# Designing a minibinder for a carboxymuconolactone decarboxylase family protein

The surface this binder covers is helical, with exposed hydrophobic side chains bordered by arginines and other polar residues. It belongs to a carboxymuconolactone decarboxylase family protein from Actinomycetota. All structures and binding outcomes here are computed predictions, not laboratory measurements.

Target sequence: MGAAMAENGEKVMGRFLGAENVERGQAFLEALDPELHRYVIEFVYGQVYSGDVLDPKTRALCTVAMLACLDQQLQLAVYARSARRLGASEDEIREVLRQVAVYGGFPCAWNALATMKRALANAPDISA

Starting binder, 84 residues: SDILDELADPNAPRSPQGFVAMFMRIYLDILAGLGSPEEILRRIDRTEAILRRHARSDEFTPDERREFAALLPLADALRRLLAQ

Predicted starting complex, target first:
Amino acid sequence: MGAAMAENGEKVMGRFLGAENVERGQAFLEALDPELHRYVIEFVYGQVYSGDVLDPKTRALCTVAMLACLDQQLQLAVYARSARRLGASEDEIREVLRQVAVYGGFPCAWNALATMKRALANAPDISA
Amino acid sequence: SDILDELADPNAPRSPQGFVAMFMRIYLDILAGLGSPEEILRRIDRTEAILRRHARSDEFTPDERREFAALLPLADALRRLLAQ
Repeated sequence: MGAAMAENGEKVMGRFLGAENVERGQAFLEALDPELHRYVIEFVYGQVYSGDVLDPKTRALCTVAMLACLDQQLQLAVYARSARRLGASEDEIREVLRQVAVYGGFPCAWNALATMKRALANAPDISA
Repeated sequence: SDILDELADPNAPRSPQGFVAMFMRIYLDILAGLGSPEEILRRIDRTEAILRRHARSDEFTPDERREFAALLPLADALRRLLAQ
């Protein structure tokens, strides 16, 4: 169970977050909490996100919608980028966020649109 | 500079959980491509500096100081993620 499941979870996580980010980010998650890190790898990506009924693009768009409705802006920024990595256009992401207004409310939709714009743009011009 | 600004910040975290939240935010920003590497590195350095100050400050109990010190590896791990 351990090695094969962990290897599969890392591969799937890399599909969503970028293989370099997974490889270089493991020390952070391990230092934060080894058990939650293991659950993220083995359960979240190794089981839940490894399903093949939804293609990865569709799964990323669903994740964007859920995070937007929950007003989880930090994780939303990550998954808006994941959706683009997996082939979603900015227009497709925007259409998902319009649906957020119906059930998550306009504040969540506006927050999510601002976050999407920031995450999908070049680096912001912020001077110290 | 940036470190002095953070040290003067009255809203700087006073609990280990606050530092975990700050480090988690940096982690997520790196994954989302938000901020230049230089800006992110300054945030890591500033957060670590405040954390080190708390880990040796008499205003906290010995157990609290140990909890702060235990978080220092998160800064090094974030530098590795940001890396080269």

Binder helices 2 and 4 meet around target Phe28, and helix 2 also reaches target Leu74, Gln75, Ala77 and Val78. Each design is made from, and compared with, the reference: the best sequence so far, initially the starting binder. Mutations always refer to the binder.

Design 1. With F23W, L51R and A77G, predicted affinity rises. In helix 2, Trp23 keeps the contact Phe23 makes with target Phe28, while position 51 in helix 3 stays off the interface. In helix 4, binder Ala77 rests against target Ala27 and Phe28, whereas glycine only grazes them and Arg24. Removing the methyl group may ease a tight fit, but no mutation can be credited alone. All three enter the reference.

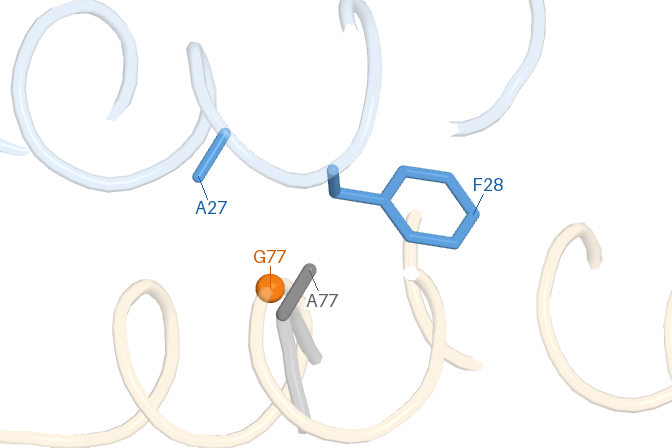
A77G beside target Ala27 and Phe28, with the old side chain gray, the new one orange and target residues blue. In every panel, a dashed line is a polar contact in that particular model; the text counts only contacts that most of the models share.

Design 2. L34I leaves predicted affinity essentially unchanged. Binder Leu34, in the loop after helix 2, lies against target Arg118, and isoleucine touches Ala119 as well. These similarly sized hydrophobic residues seem interchangeable here, and the reference keeps leucine.

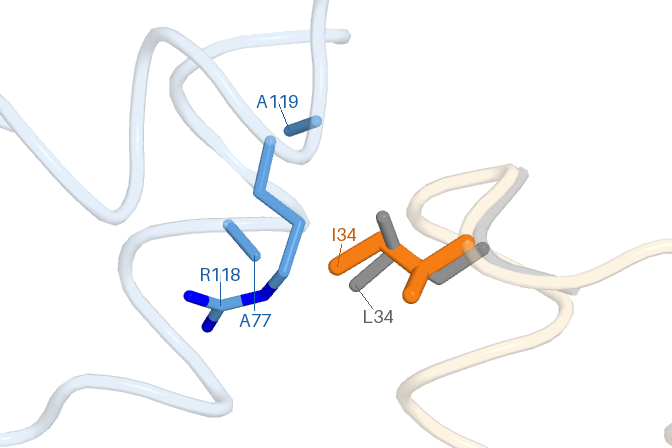
L34I with target Ala77, Arg118 and Ala119.

Design 3. L81Y is predicted to bind more weakly. Binder Leu81, in helix 4, covers target Asn21, Arg24 and Gly25. Tyrosine retains these contacts and hydrogen-bonds to Asn21, but binder Ala83 loses its backbone hydrogen bond to Arg24. The larger ring may displace the binder's tail.

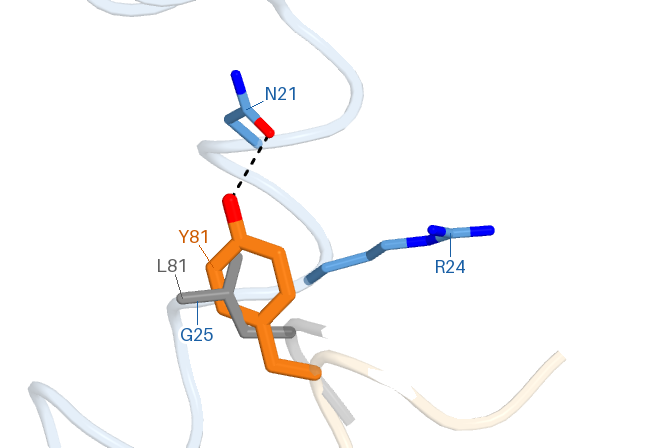
L81Y with target Asn21, Arg24 and Gly25.

Design 4. G77N scores below the reference. Where glycine only brushes the target, asparagine presses against target Ala27 and Phe28 and hydrogen-bonds to the Ala27 backbone. That bond may not repay the cost of fitting a larger, polar group between closely spaced helices.

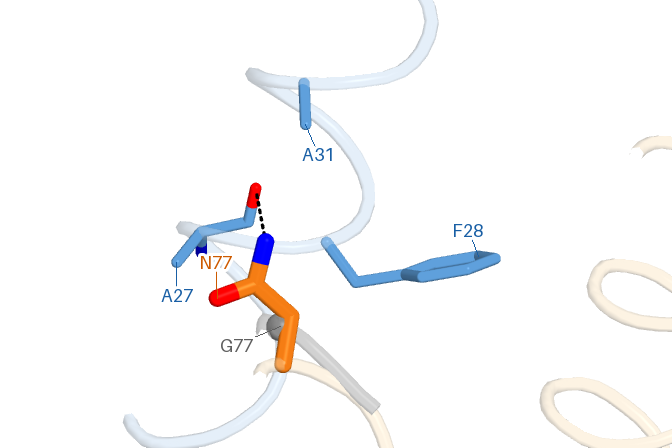
G77N with target Ala27, Phe28 and Ala31.

Design 5. With L74R, the modelled interface deteriorates sharply. Binder Leu74, in helix 4, sits against target Phe28, Ala31 and Leu32. The mutant cannot be placed reliably, so its contacts are unknown, but a charged side chain is probably a poor match for this nonpolar patch.

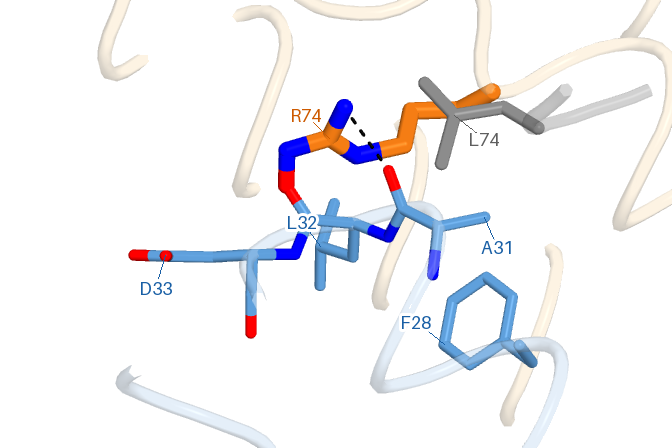
L74R with target Phe28, Ala31, Leu32 and Asp33.

Design 6. M22A is expected to enhance affinity. Neither methionine nor alanine at this helix 2 position touches the target consistently, so contacts do not explain the gain. Alanine's strong helix preference could contribute indirectly. Ala22 joins the reference.

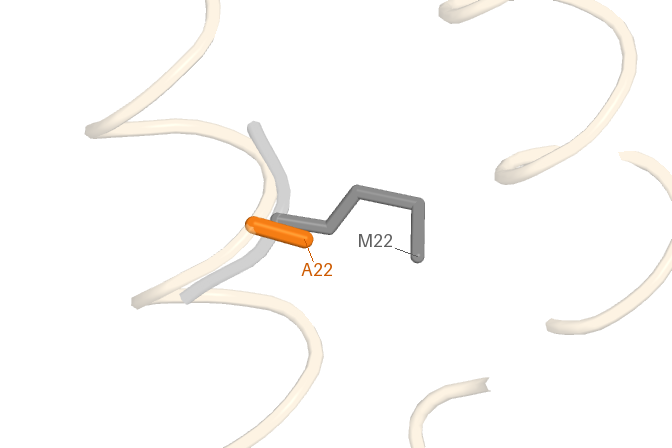
M22A, with no target residue near enough to draw.

Design 7. Y27E, L74F and L81A together score far below the reference, and their placement on the target is uncertain. In the reference, binder Tyr27 in helix 2 contacts target Phe28 and Leu29, while binder Leu74 and Leu81 hold helix 4 against the target. The mutations exchange a ring for a charge, enlarge one leucine and shorten the other. Any of these could disturb the packing.

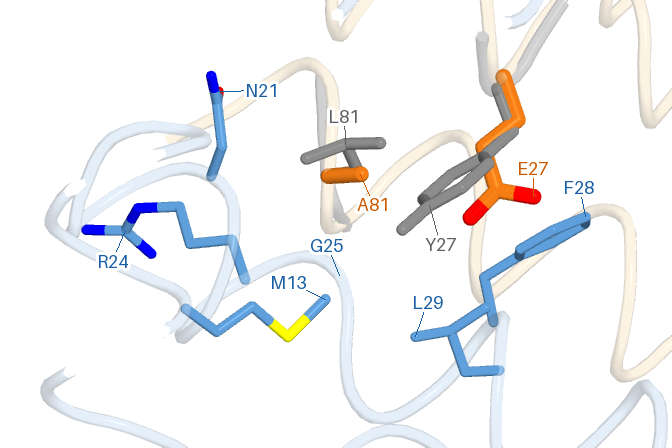
Y27E and L81A laid onto the earlier design's pose, with target Met13, Asn21, Arg24, Gly25, Phe28 and Leu29.

Design 8. With A32M and S36Q, predicted affinity falls steeply, and no dependable binding arrangement emerges. Binder Ala32, in helix 2, nestles against target Ala77 and Val78, its backbone hydrogen-bonded to target Arg81. Binder Ser36 is a loop residue without lasting target contact. Crowding by methionine is the likelier cause, although the pair is not separated.

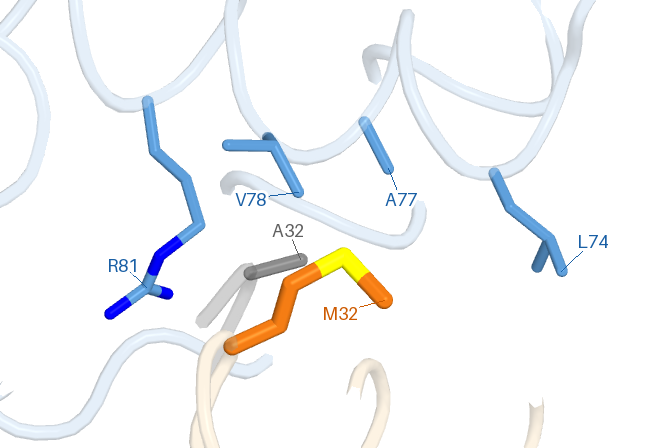
A32M with target Leu74, Ala77, Val78 and Arg81.

Design 9. L81E is expected to reduce affinity greatly. Glutamate still touches target Arg24 and hydrogen-bonds to the backbone of target Ala27 and Phe28, but loses leucine's contacts with Asn21 and Gly25. Despite the nearby arginine, a carboxylate appears to be a poor substitute for nonpolar coverage.

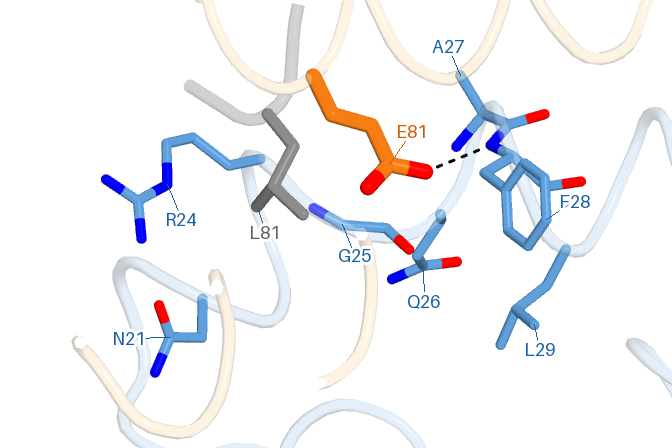
L81E with target Asn21 and Arg24 through Leu29.

Design 10. W23F with L81A is predicted to bind much more weakly. Binder Phe23 preserves the contact with target Phe28, but Ala81 reaches only target Arg24, leaving Asn21 and Gly25. Binder Tyr27 now touches Gly25, and the backbone of binder Leu31 hydrogen-bonds to Asn21, evidently without compensating. The lost leucine bulk is the more plausible cause.

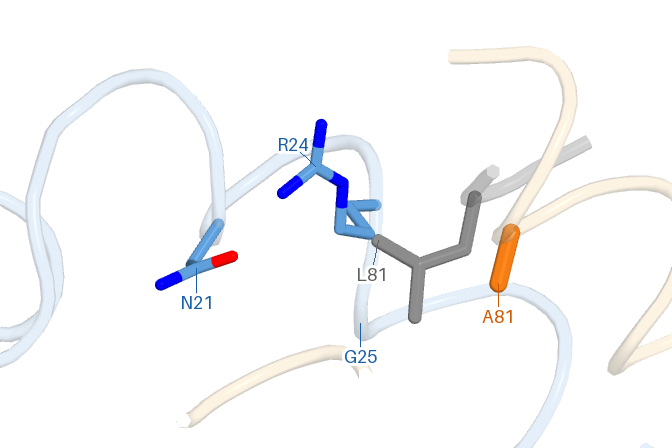
L81A with target Asn21, Arg24 and Gly25.

Design 11. With W23F and L28F, the modelled interface improves. Binder Phe23 meets target Phe28, as tryptophan does. The binder's own Phe28, in helix 2, touches the same target residues as the leucine it replaces: Leu74, Gln75 and Val78. Its broad ring may fill that surface better, though neither mutation is tested alone. Both are carried forward. This tolerance of Phe23 also points to L81A as the problem in design 10.

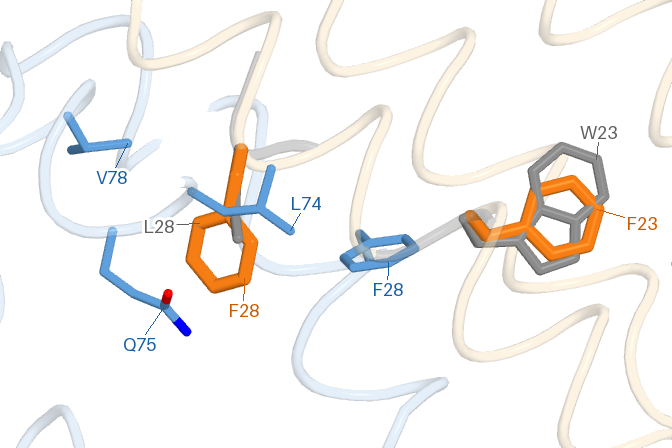
L28F and W23F with target Phe28, Leu74, Gln75 and Val78.

Design 12. The combination of R25L, L34P and A83L scores below the reference. In helix 2, binder Leu25 retains arginine's contact with target Leu74. Pro34, however, gives up leucine's contacts with target Arg118 and Ala119 and merely skims Asn122. In the tail, Leu83 loses alanine's backbone hydrogen bond to target Arg24. Either loss could account for the decline.

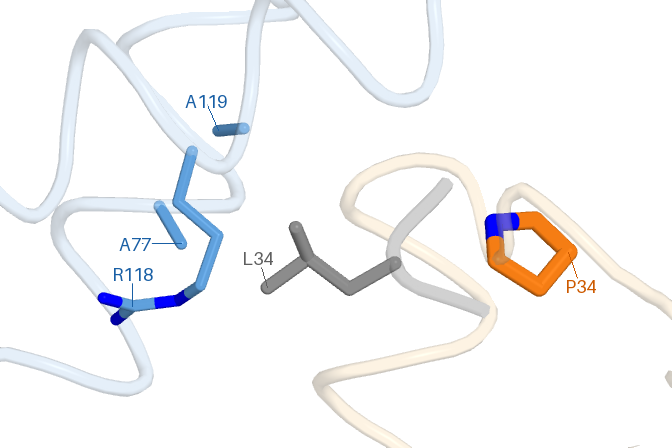
L34P with target Ala77, Arg118 and Ala119.

Design 13. With G33K, R80K and Q84E, predicted affinity drops sharply. Binder Gly33, a loop residue, lightly touches target Arg81 and Asn122. Lysine forms a salt bridge with target Asp125 but brings its positive charge against Arg81. In helix 4, Lys80 loosens arginine's contact with target Ala27, and terminal Glu84 loses glutamine's hydrogen bonds to target Arg24. Repulsion and lost contacts may together outweigh the salt bridge.

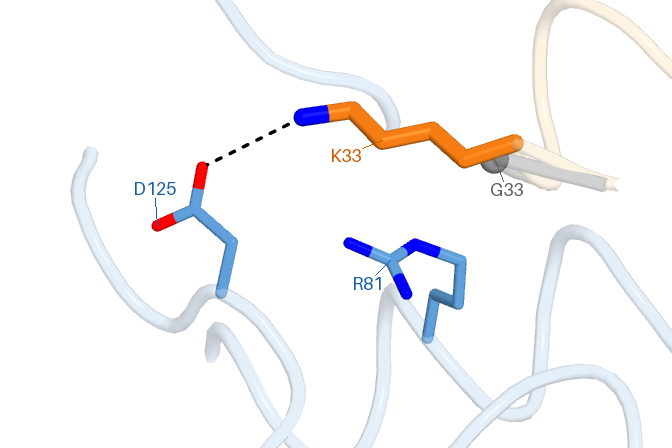
G33K with target Arg81 and Asp125.

Design 14. L78E scores far below the reference. Binder Leu78, in helix 4, leans on target Phe28. Glutamate touches target Gly25, Ala27 and Phe28 and hydrogen-bonds to the backbone of the latter two. As in design 9, stripping water from a carboxylate probably costs more than the new bonds return.

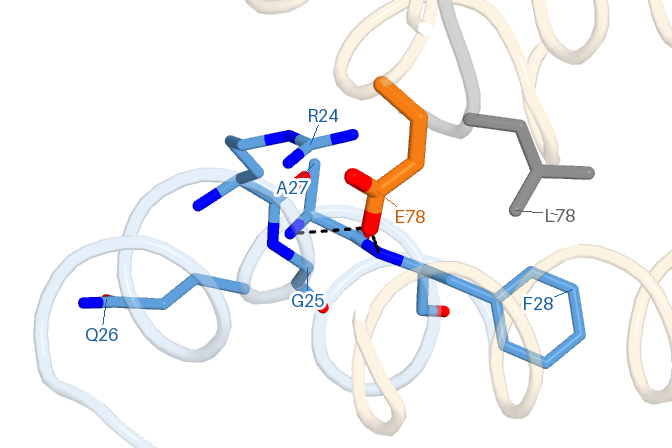
L78E with target Arg24 through Phe28.

Design 15. Y27E, A32L and L81R are predicted to bind far more weakly, with a placement too uncertain to reveal new contacts. Charges replace binder Tyr27, beside target Phe28 and Leu29, and binder Leu81, beside target Arg24. Leucine also adds bulk against target Ala77 and Val78. Each is a plausible liability, but their effects cannot be separated.

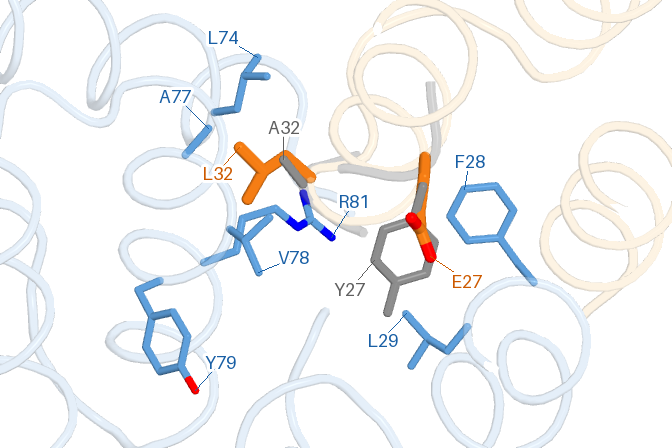
A32L and Y27E laid onto the earlier design's pose, with target Phe28, Leu29, Leu74, Ala77, Val78, Tyr79 and Arg81.

Design 16. A32E alone makes the modelled interface deteriorate severely, leaving the binder's position unresolved. Glutamate might seem suited to target Arg81, but alanine meets that residue through its backbone while its methyl group faces target Ala77 and Val78. Together with the methionine and leucine variants, this suggests there is little room for a larger side chain.

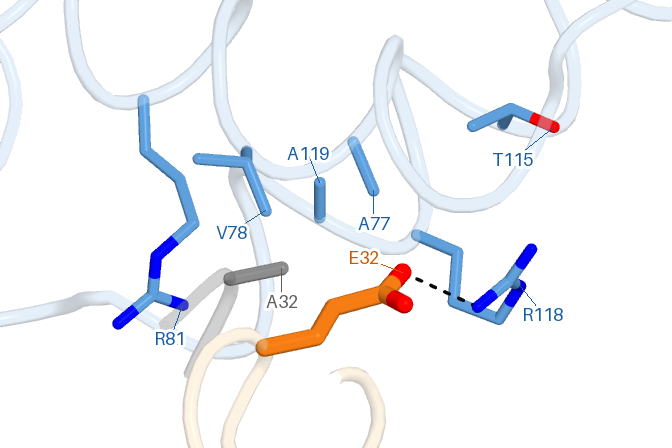
A32E with target Ala77, Val78, Arg81, Thr115, Arg118 and Ala119.

Design 11 is the best overall. It carries M22A, L28F, L51R and A77G, with position 23 back to phenylalanine. It is predicted to bind far more tightly than the starting binder, and its interface is modelled with confidence.

Final sequence: SDILDELADPNAPRSPQGFVAAFMRIYFDILAGLGSPEEILRRIDRTEAIRRRHARSDEFTPDERREFAALLPLADGLRRLLAQ

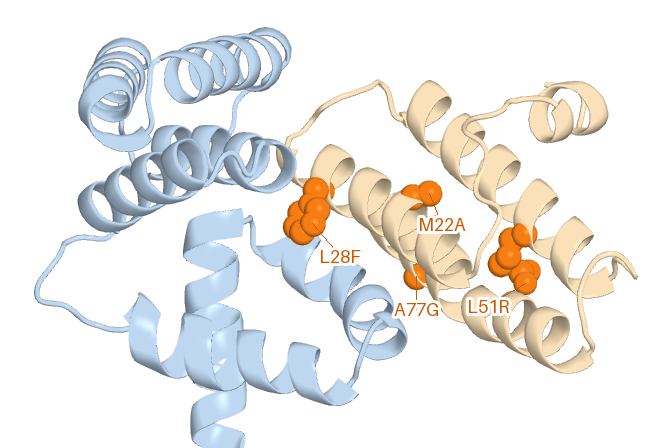
The final complex, with the target pale blue, the binder pale orange and side chains that differ from the start as orange spheres.

The predictions favor a binder that surrounds target Phe28 with aromatic residues at binder positions 23 and 27 and leucines at 74 and 78, and covers target Asn21, Arg24 and Gly25 with Leu81. On the neighboring patch, they favor phenylalanine at binder position 28 against target Leu74, Gln75 and Val78, and leucine or isoleucine at 34 against Arg118. Binder positions 32 and 77 appear to need small residues, alanine and glycine in the best design, and the tail's hydrogen bonds to target Arg24 seem worth preserving. The predictions disfavor charges at binder positions 74, 78 and 81, extra bulk at 32 and 77, and trading a close nonpolar fit for a new hydrogen bond.